Designing an antibody against an Enterococcus PqqD family protein

The target is a PqqD family protein from Enterococcus, possibly just one domain of it. The binding site spreads over helices, strands and their connecting loops, mixing hydrophobic side chains with charged and polar ones.

Target sequence: MLAINNKTTYDIRKNSIIISNGQDGFKLDDLVSITLFKEIVGKKKCSKKELISLTLSRFNLDEKQLSTVEQEVSNFISQLVAVNILEVI

The binder is an antibody Fv with a heavy and a light chain, each numbered sequentially rather than by an antibody convention.

Starting design: VH: QVQLQQSGAELVRPGTSVKMSCKAAGYLALYSSIGWIKQRPGHGLEWIGDIIPGNGDINYNEKFKVKATLTADTSSVTAYMQLSSLTSEDSAIYYCTRRGLIPVYYWGQGTLVTVSA VL: DIVMTQSPSSLAMSVGQKVTLSCKSSQSKYDKDFIFKDLAWYQQKPGQSPKMLVYFASNLVSGVPDRFIGSGSGTDFTLTISSVQAEDLADYFCQQKVGSVRTFGAGTKLELK

A model of the two together, with the target as the first chain:
Amino acid sequence: MLAINNKTTYDIRKNSIIISNGQDGFKLDDLVSITLFKEIVGKKKCSKKELISLTLSRFNLDEKQLSTVEQEVSNFISQLVAVNILEVI
Amino acid sequence: QVQLQQSGAELVRPGTSVKMSCKAAGYLALYSSIGWIKQRPGHGLEWIGDIIPGNGDINYNEKFKVKATLTADTSSVTAYMQLSSLTSEDSAIYYCTRRGLIPVYYWGQGTLVTVSA
Amino acid sequence: DIVMTQSPSSLAMSVGQKVTLSCKSSQSKYDKDFIFKDLAWYQQKPGQSPKMLVYFASNLVSGVPDRFIGSGSGTDFTLTISSVQAEDLADYFCQQKVGSVRTFGAGTKLELK
Repeated sequence: MLAINNKTTYDIRKNSIIISNGQDGFKLDDLVSITLFKEIVGKKKCSKKELISLTLSRFNLDEKQLSTVEQEVSNFISQLVAVNILEVI
Repeated sequence: QVQLQQSGAELVRPGTSVKMSCKAAGYLALYSSIGWIKQRPGHGLEWIGDIIPGNGDINYNEKFKVKATLTADTSSVTAYMQLSSLTSEDSAIYYCTRRGLIPVYYWGQGTLVTVSA
Repeated sequence: DIVMTQSPSSLAMSVGQKVTLSCKSSQSKYDKDFIFKDLAWYQQKPGQSPKMLVYFASNLVSGVPDRFIGSGSGTDFTLTISSVQAEDLADYFCQQKVGSVRTFGAGTKLELK
């Protein structure tokens, strides 16, 4: 399960999300990454499977795209965990 | 794995046009910014513009707005760049880039364009 | 228009030495995105495409060795290689993005003695 880290703050804008982990700032301005981050915020905790399923359904991608979507969502999660924006709970 | 595959090198005459391609891996790239970068010895890297293939949104560097035309084909997830009215100043390597879900870019292998009389 | 100034233009080093590369943006702090992040460092080896090492000024791309250290904020940014290795022979570029506009520095050529 994934959640926003307790020290993370964010500012959701029209075409981007500005995020801070208390030390450094980050920006998401890609439609898919914004959609994923908003889902985690809204649900408070999400699984990787839920994020992959959301990506497939929201962007009309079929099962042939599953391995590509899984790879990109996994990279999104691992990079944001590495910088303490997301945490594994 | 190869995320972006660019078309092969081009040897072309001054005054003509050239069109190069950048094929992305997977349909998720339809929602990503595909950018184009010019690299010429002594002139560094120059951003030409970008396109989001799925909706056709385009941004151009004003310097290249007349020289370059960006298009895309959604079914093949391929971005294209056409350079017009070629001169020796257009001889360069042209890279395409794709923005990932974090602002980390994938780069194609580059397309060498040589403009020779 | 933004100008990215890199220094030095070239540098020759021995294996094991510490290297510090500089990148300065001509833009003052009118874009808050610049303050936090949209500064990247790239490595380009001869005959290869650029490879991103650092994003958001200080974050290491997965798989990049931890001897690469990005730092800085505002208009002044550095890339440090704590102990240069032979495979680090390359050109290094910074890139800033403001809005949709991507601007690259002229690069630093790192050579081994």

All structures and binding outcomes here are predictions, with no affinity measurements behind them. Each candidate is built on the best design so far and compared with it.

1. What does heavy L101F/light D33V do? Heavy Leu101, in CDR-H3, rests against target Val32, Glu72 and Phe76 and makes a backbone hydrogen bond to Ser33. Light Asp33, in CDR-L1, forms a salt bridge with target Lys27. Predicted affinity is lower, and the starting design stays. Phe101 keeps the packing and reaches target Leu36 but loses the hydrogen bond, while Val33 makes no lasting contact. A poorly fitting ring or the missing charge could be responsible.

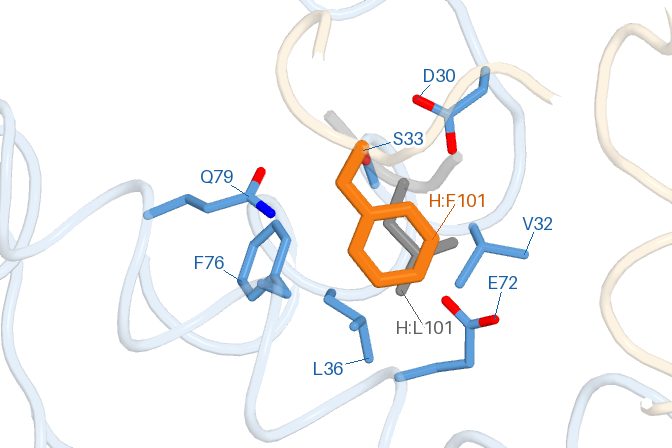
Heavy L101F near target Val32, Ser33, Glu72 and Phe76, with the old side chain gray, the new one orange and target residues blue. Only one of the repeated predictions is pictured each time, with dashes for its possible hydrogen bonds; only those that persist from model to model count as bonds in the text.

2. How does light D33N/S62G compare? Asp33 pairs with target Lys27, and Ser62, in CDR-L2, only grazes target Gln79. Predicted binding is essentially unchanged, and neither replacement is kept. Both contacts disappear, which suggests that this salt bridge is dispensable and makes heavy Phe101 the likelier problem in candidate 1.

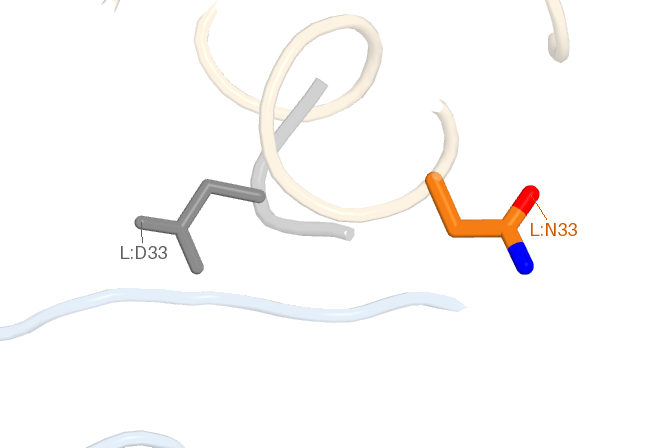
Light D33N, with the old binder laid onto the new pose and no target residue near enough to draw.

3. What happens with heavy I102N/light S62H? Heavy Ile102, in CDR-H3, lies against target Gln79 and Leu80, while light Ser62 brushes Gln79. This candidate is predicted to bind worse and is set aside. Asn102 hydrogen-bonds to Gln79 but lets go of Leu80, and His62 finds no steady partner. The polar bond probably fails to repay the lost hydrophobic packing, even with heavy Leu101 now reaching target Val73.

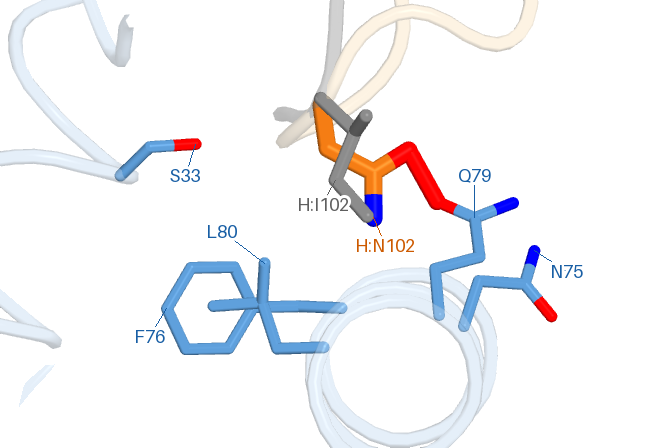
Heavy I102N beside target Phe76, Gln79 and Leu80.

4. What comes of heavy G54Y/P103G? Gly54, in CDR-H2, has no steady target contact, and Pro103, in CDR-H3, just skims target Lys27. Predicted binding is improved, making this the best design so far. Tyr54 settles on target Leu31. Gly103 touches nothing, but neighboring Ile102 gains target Leu28, while light Asn59 loses target Val83. The added ring may cover hydrophobic surface, and glycine may let CDR-H3 seat more comfortably, though their contributions cannot be separated.

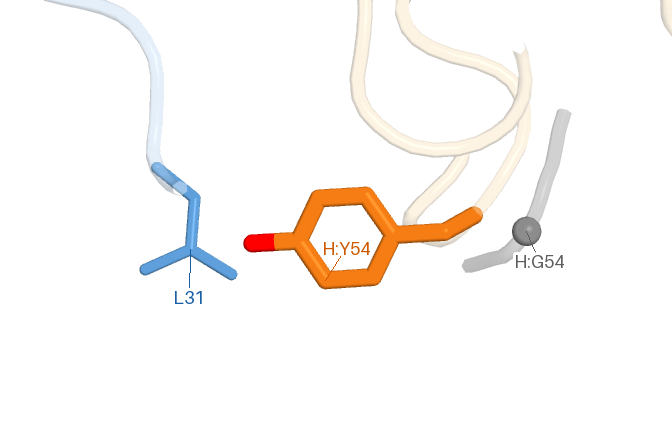
Heavy G54Y next to target Leu31.

5. How does heavy L28Y/light F34E fare? Heavy Leu28, in CDR-H1, nestles among target Val32, Leu61 and Glu72. Light Phe34, in CDR-L1, covers target Ile18 and Gly25. Predicted affinity is much lower, so candidate 4 stands. Tyr28 keeps Glu72, meets Thr68 and makes a backbone hydrogen bond to Gln65, but leaves Val32 and Leu61. Glu34 merely grazes target Lys27. Both positions give up hydrophobic contacts, a plausible cause of the drop.

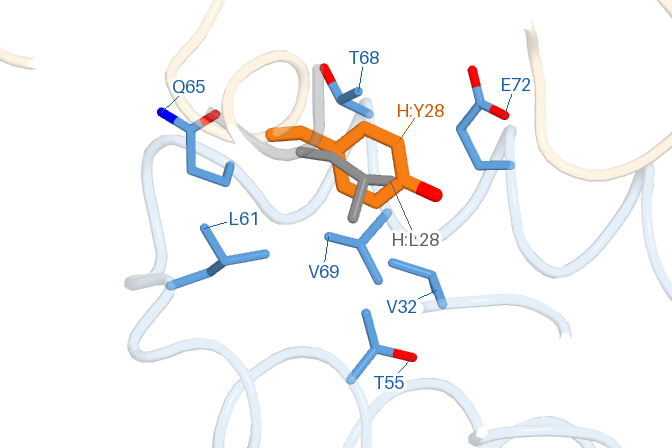
Heavy L28Y among target Val32, Leu61, Gln65, Thr68 and Glu72.

6. What is the effect of heavy Y31A/light D31E? Heavy Tyr31, in CDR-H1, leans on target Val32 and Phe59, and light Asp31, in CDR-L1, forms a salt bridge with target Arg13. The predicted effect is strongly negative, and the pair is discarded. Ala31 retains only Phe59, and Glu31 loses the bridge despite keeping the charge. Heavy Tyr54 picks up target Phe59, while light Phe36 loses target Lys27. Alanine probably covers too little of the hydrophobic patch, though the broken bridge may also count.

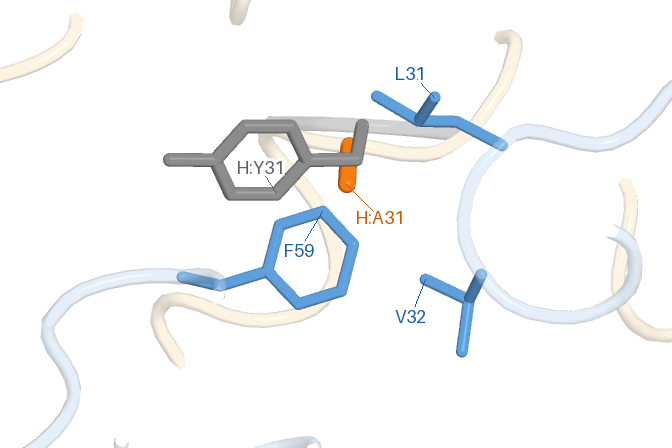
Heavy Y31A near target Leu31, Val32 and Phe59.

7. Where does heavy Y54P/light F34W lead? Heavy Tyr54 sits on target Leu31, and light Phe34 on target Ile18 and Gly25. The candidate is far inferior by the score and goes no further. Neither new residue holds a target contact, although heavy Leu28 gains target Val69. Proline removes the aromatic ring and may distort CDR-H2, while tryptophan may be too bulky for Phe34's place.

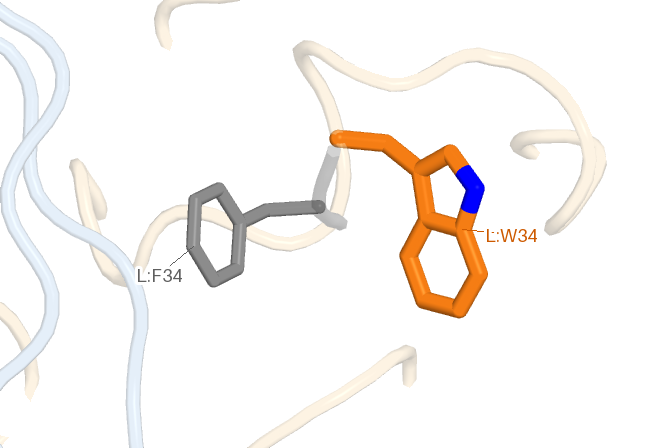
Light F34W, with the old binder superimposed on the new pose and no target residue within drawing range.

8. What about heavy Y31L/light D33L? Heavy Tyr31 contacts target Val32 and Phe59, and light Asp33 pairs with target Arg13 in this design. Predicted binding is sharply reduced, leaving candidate 4 in place. Heavy Leu31 keeps both partners, but light Leu33 has none. Heavy Leu28 loses target Leu61, and light Ile35 gains a backbone hydrogen bond with target Gly25. These contacts hardly explain so large a drop. Taken with candidate 6, it hints that heavy position 31 needs a ring.

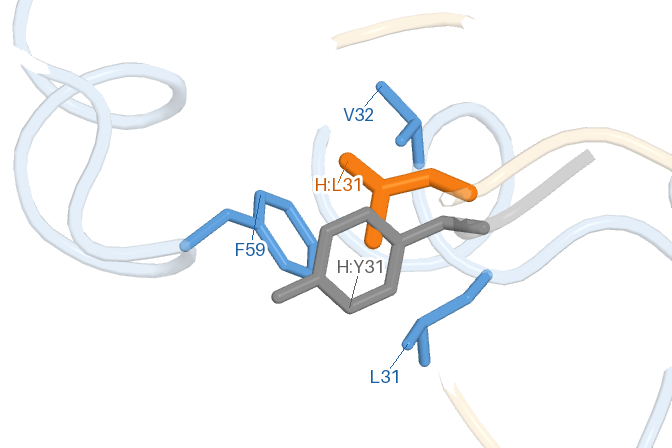
Heavy Y31L facing target Leu31, Val32 and Phe59.

9. What follows from heavy Y27S/Y106I? Tyr27, in CDR-H1, lies against target Gln65 and makes a backbone hydrogen bond to it. Tyr106, in CDR-H3, lightly touches target Glu72 and Asn75. Predicted affinity is lower, and neither replacement is carried forward. Ser27 still hydrogen-bonds to Gln65 but no longer packs against it, Ile106 makes no lasting contact, and heavy Tyr54 loses target Leu31. The smaller side chains probably bury less surface.

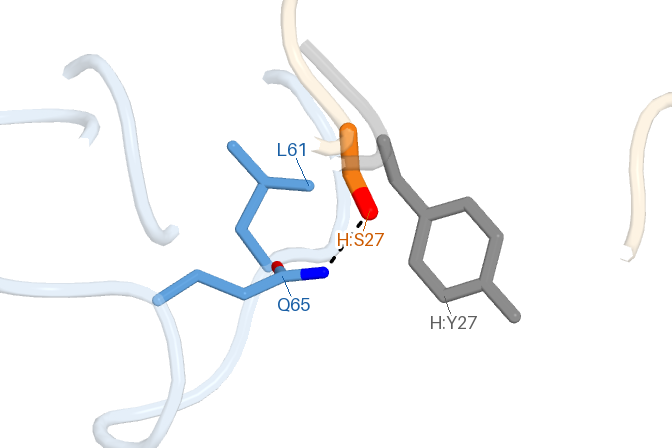
Heavy Y27S beside target Leu61 and Gln65.

10. How does heavy I102Q/light K97N turn out? Heavy Ile102 touches target Leu28, Gln79 and Leu80, and light Lys97, in CDR-L3, forms a salt bridge with target Asp29. The candidate is predicted to bind worse and is dropped. Gln102 hydrogen-bonds to Gln79 but abandons both leucines, and the bridge is gone. The pose shifts, costing heavy-chain packing on target Val32 while light Ile35 and Lys37 gain backbone hydrogen bonds with target Gly25. As in candidate 3, an amide seems a poor substitute at heavy 102, though the lost charge may contribute.

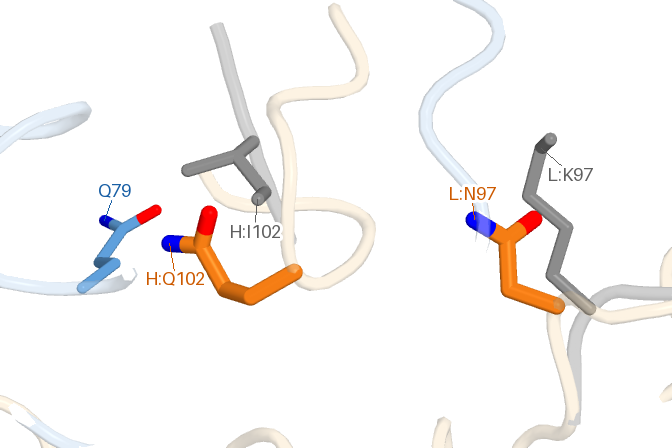
Heavy I102Q/light K97N, with the old binder laid onto the new pose and target Gln79 shown.

11. What does light K32Q/F34I bring? Lys32, in CDR-L1, has no steady partner, while Phe34 covers target Ile18 and Gly25. Predicted affinity is about the same, so candidate 4 remains. Neither new residue holds a contact. Phe34's packing therefore looks expendable, which casts more suspicion on the heavy replacements in candidates 5 and 7, although glutamate and tryptophan could carry costs of their own.

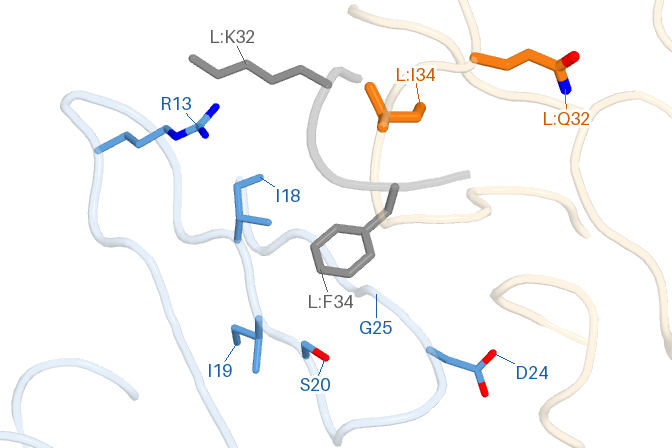
Light K32Q/F34I near target Arg13, Ile18, Asp24 and Gly25.

12. What happens with heavy Y27R/I102L? Tyr27 packs against target Gln65 and bonds to it through the backbone, and Ile102 contacts target Leu28, Gln79 and Leu80. Predicted affinity is higher, and this becomes the best design so far. Arg27 preserves both interactions with Gln65. Leu102 keeps Gln79 and Leu80 but loses target Leu28, while heavy Leu28 gains target Thr55. The contacts offer no clear explanation, though leucine's shape may suit this hydrophobic spot.

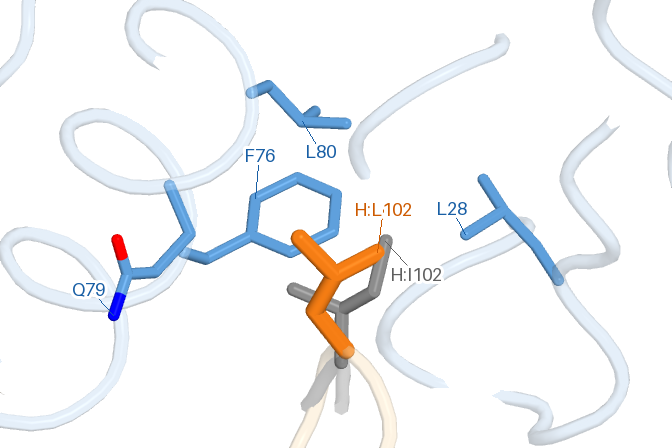
Heavy I102L among target Leu28, Phe76, Gln79 and Leu80.

13. How does heavy R27Y/L101I compare? Arg27 holds target Gln65, and Leu101 rests on target Val32 and Phe76. The candidate is superior by the score, and both replacements are kept. The restored Tyr27 packs against target Leu61 and Gln65 without the hydrogen bond. Ile101 trades Val32 for Asn75 and Gln79 while keeping Phe76, and light Phe36 leaves target Phe26 and Lys27. Only heavy L101I/I102L now separates this design from candidate 4, so that pair accounts for the net gain, perhaps through a closer fit along the target helix.

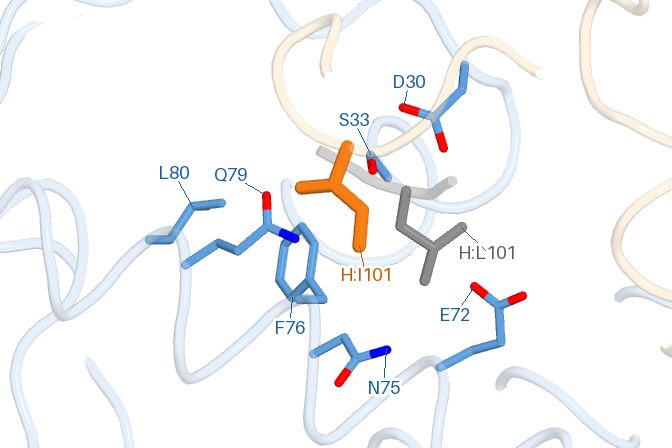
Heavy L101I near target Glu72, Asn75, Phe76 and Gln79.

14. What is the result of heavy Y31F/light F36I? Heavy Tyr31 now lies on target Leu31 and Phe59, and light Phe36, in CDR-L1, has no steady contact. Predicted binding is effectively unchanged, and candidate 13 stays. Phe31 keeps both partners, and Ile36 reaches target Ile18. At heavy 31, the ring appears to matter more than the hydroxyl.

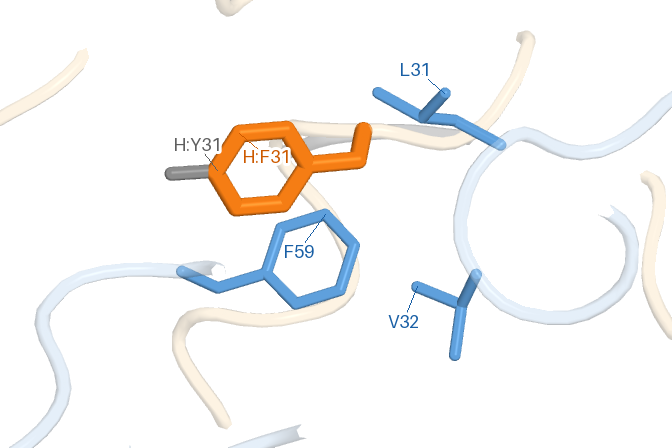
Heavy Y31F beside target Leu31, Val32 and Phe59.

15. What does heavy Y31F/L102S do? Tyr31 contacts target Leu31 and Phe59, and Leu102 sits among target Phe26, Leu28, Gln79 and Leu80. Predicted affinity is far lower, and the pair is discarded. Ser102 touches only target Asn75, and Phe31 keeps only Phe59. The pose shifts: heavy Ile101 moves onto target Val32 and Glu72, while heavy Leu28 loses target Thr55 and Phe59. Since Y31F was tolerated in candidate 14, the small, polar serine is the likelier cause.

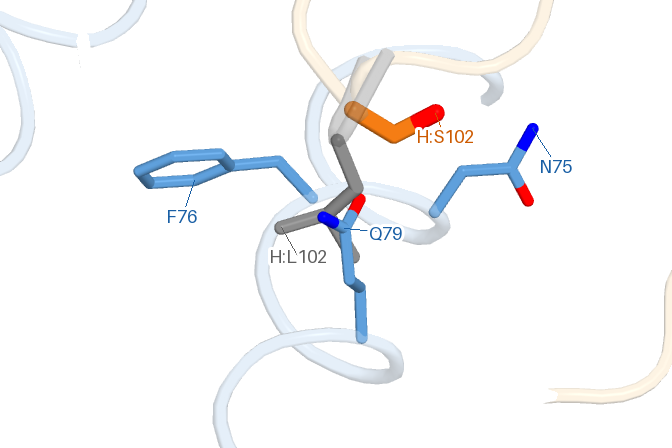
Heavy L102S, with the old binder superimposed on the new pose, near target Asn75, Phe76 and Gln79.

The best design overall is candidate 13, carrying heavy G54Y/L101I/I102L/P103G and the original light chain. It is predicted to bind far better than the starting design, and its interface is modelled with confidence.

Final design: VH: QVQLQQSGAELVRPGTSVKMSCKAAGYLALYSSIGWIKQRPGHGLEWIGDIIPYNGDINYNEKFKVKATLTADTSSVTAYMQLSSLTSEDSAIYYCTRRGILGVYYWGQGTLVTVSA VL: DIVMTQSPSSLAMSVGQKVTLSCKSSQSKYDKDFIFKDLAWYQQKPGQSPKMLVYFASNLVSGVPDRFIGSGSGTDFTLTISSVQAEDLADYFCQQKVGSVRTFGAGTKLELK

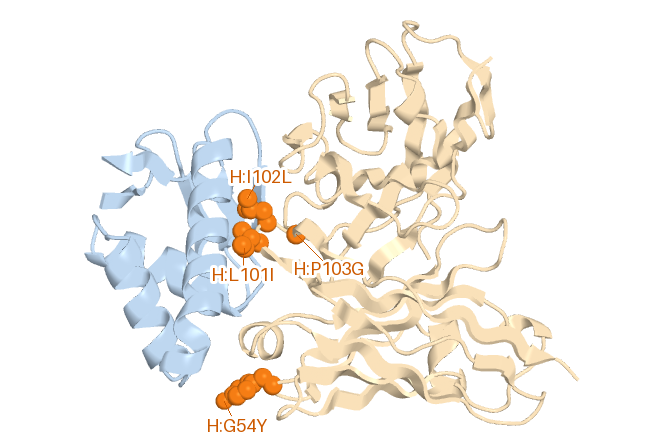
The whole final complex, with the target pale blue, the binder pale orange and side chains that differ from the start as orange spheres.

For this target, the predictions favor hydrophobic heavy-chain contacts in two places. In CDR-H3, Ile101 lies along target Asn75, Phe76 and Gln79, and Leu102 meets target Phe26, Leu28, Gln79 and Leu80. Branched aliphatic side chains suit both positions. In CDR-H1, the predictions favor leucine at 28, against target Thr55, Phe59, Leu61 and Val69, an aromatic ring at 31, over target Leu31 and Phe59, and a large side chain at 27, against target Gln65. Heavy Tyr54 and Gly103 are favored as a pair, although neither holds a steady contact in the final model.

Heavy Arg98 and Arg99 form salt bridges with target Glu72 and Asp29, but neither was varied. The light chain covers the target around Ile18, Phe26 and Lys27 and seems more forgiving, since losing the contacts of light Asp33 or Phe34 can leave predicted binding unchanged.

The clearest thing to avoid is a polar residue at heavy 102, even one that adds a hydrogen bond. The predictions also lean against alanine or leucine at heavy 31, tyrosine at 28, serine at 27, proline at 54 and phenylalanine at 101, although each was tested only alongside another replacement.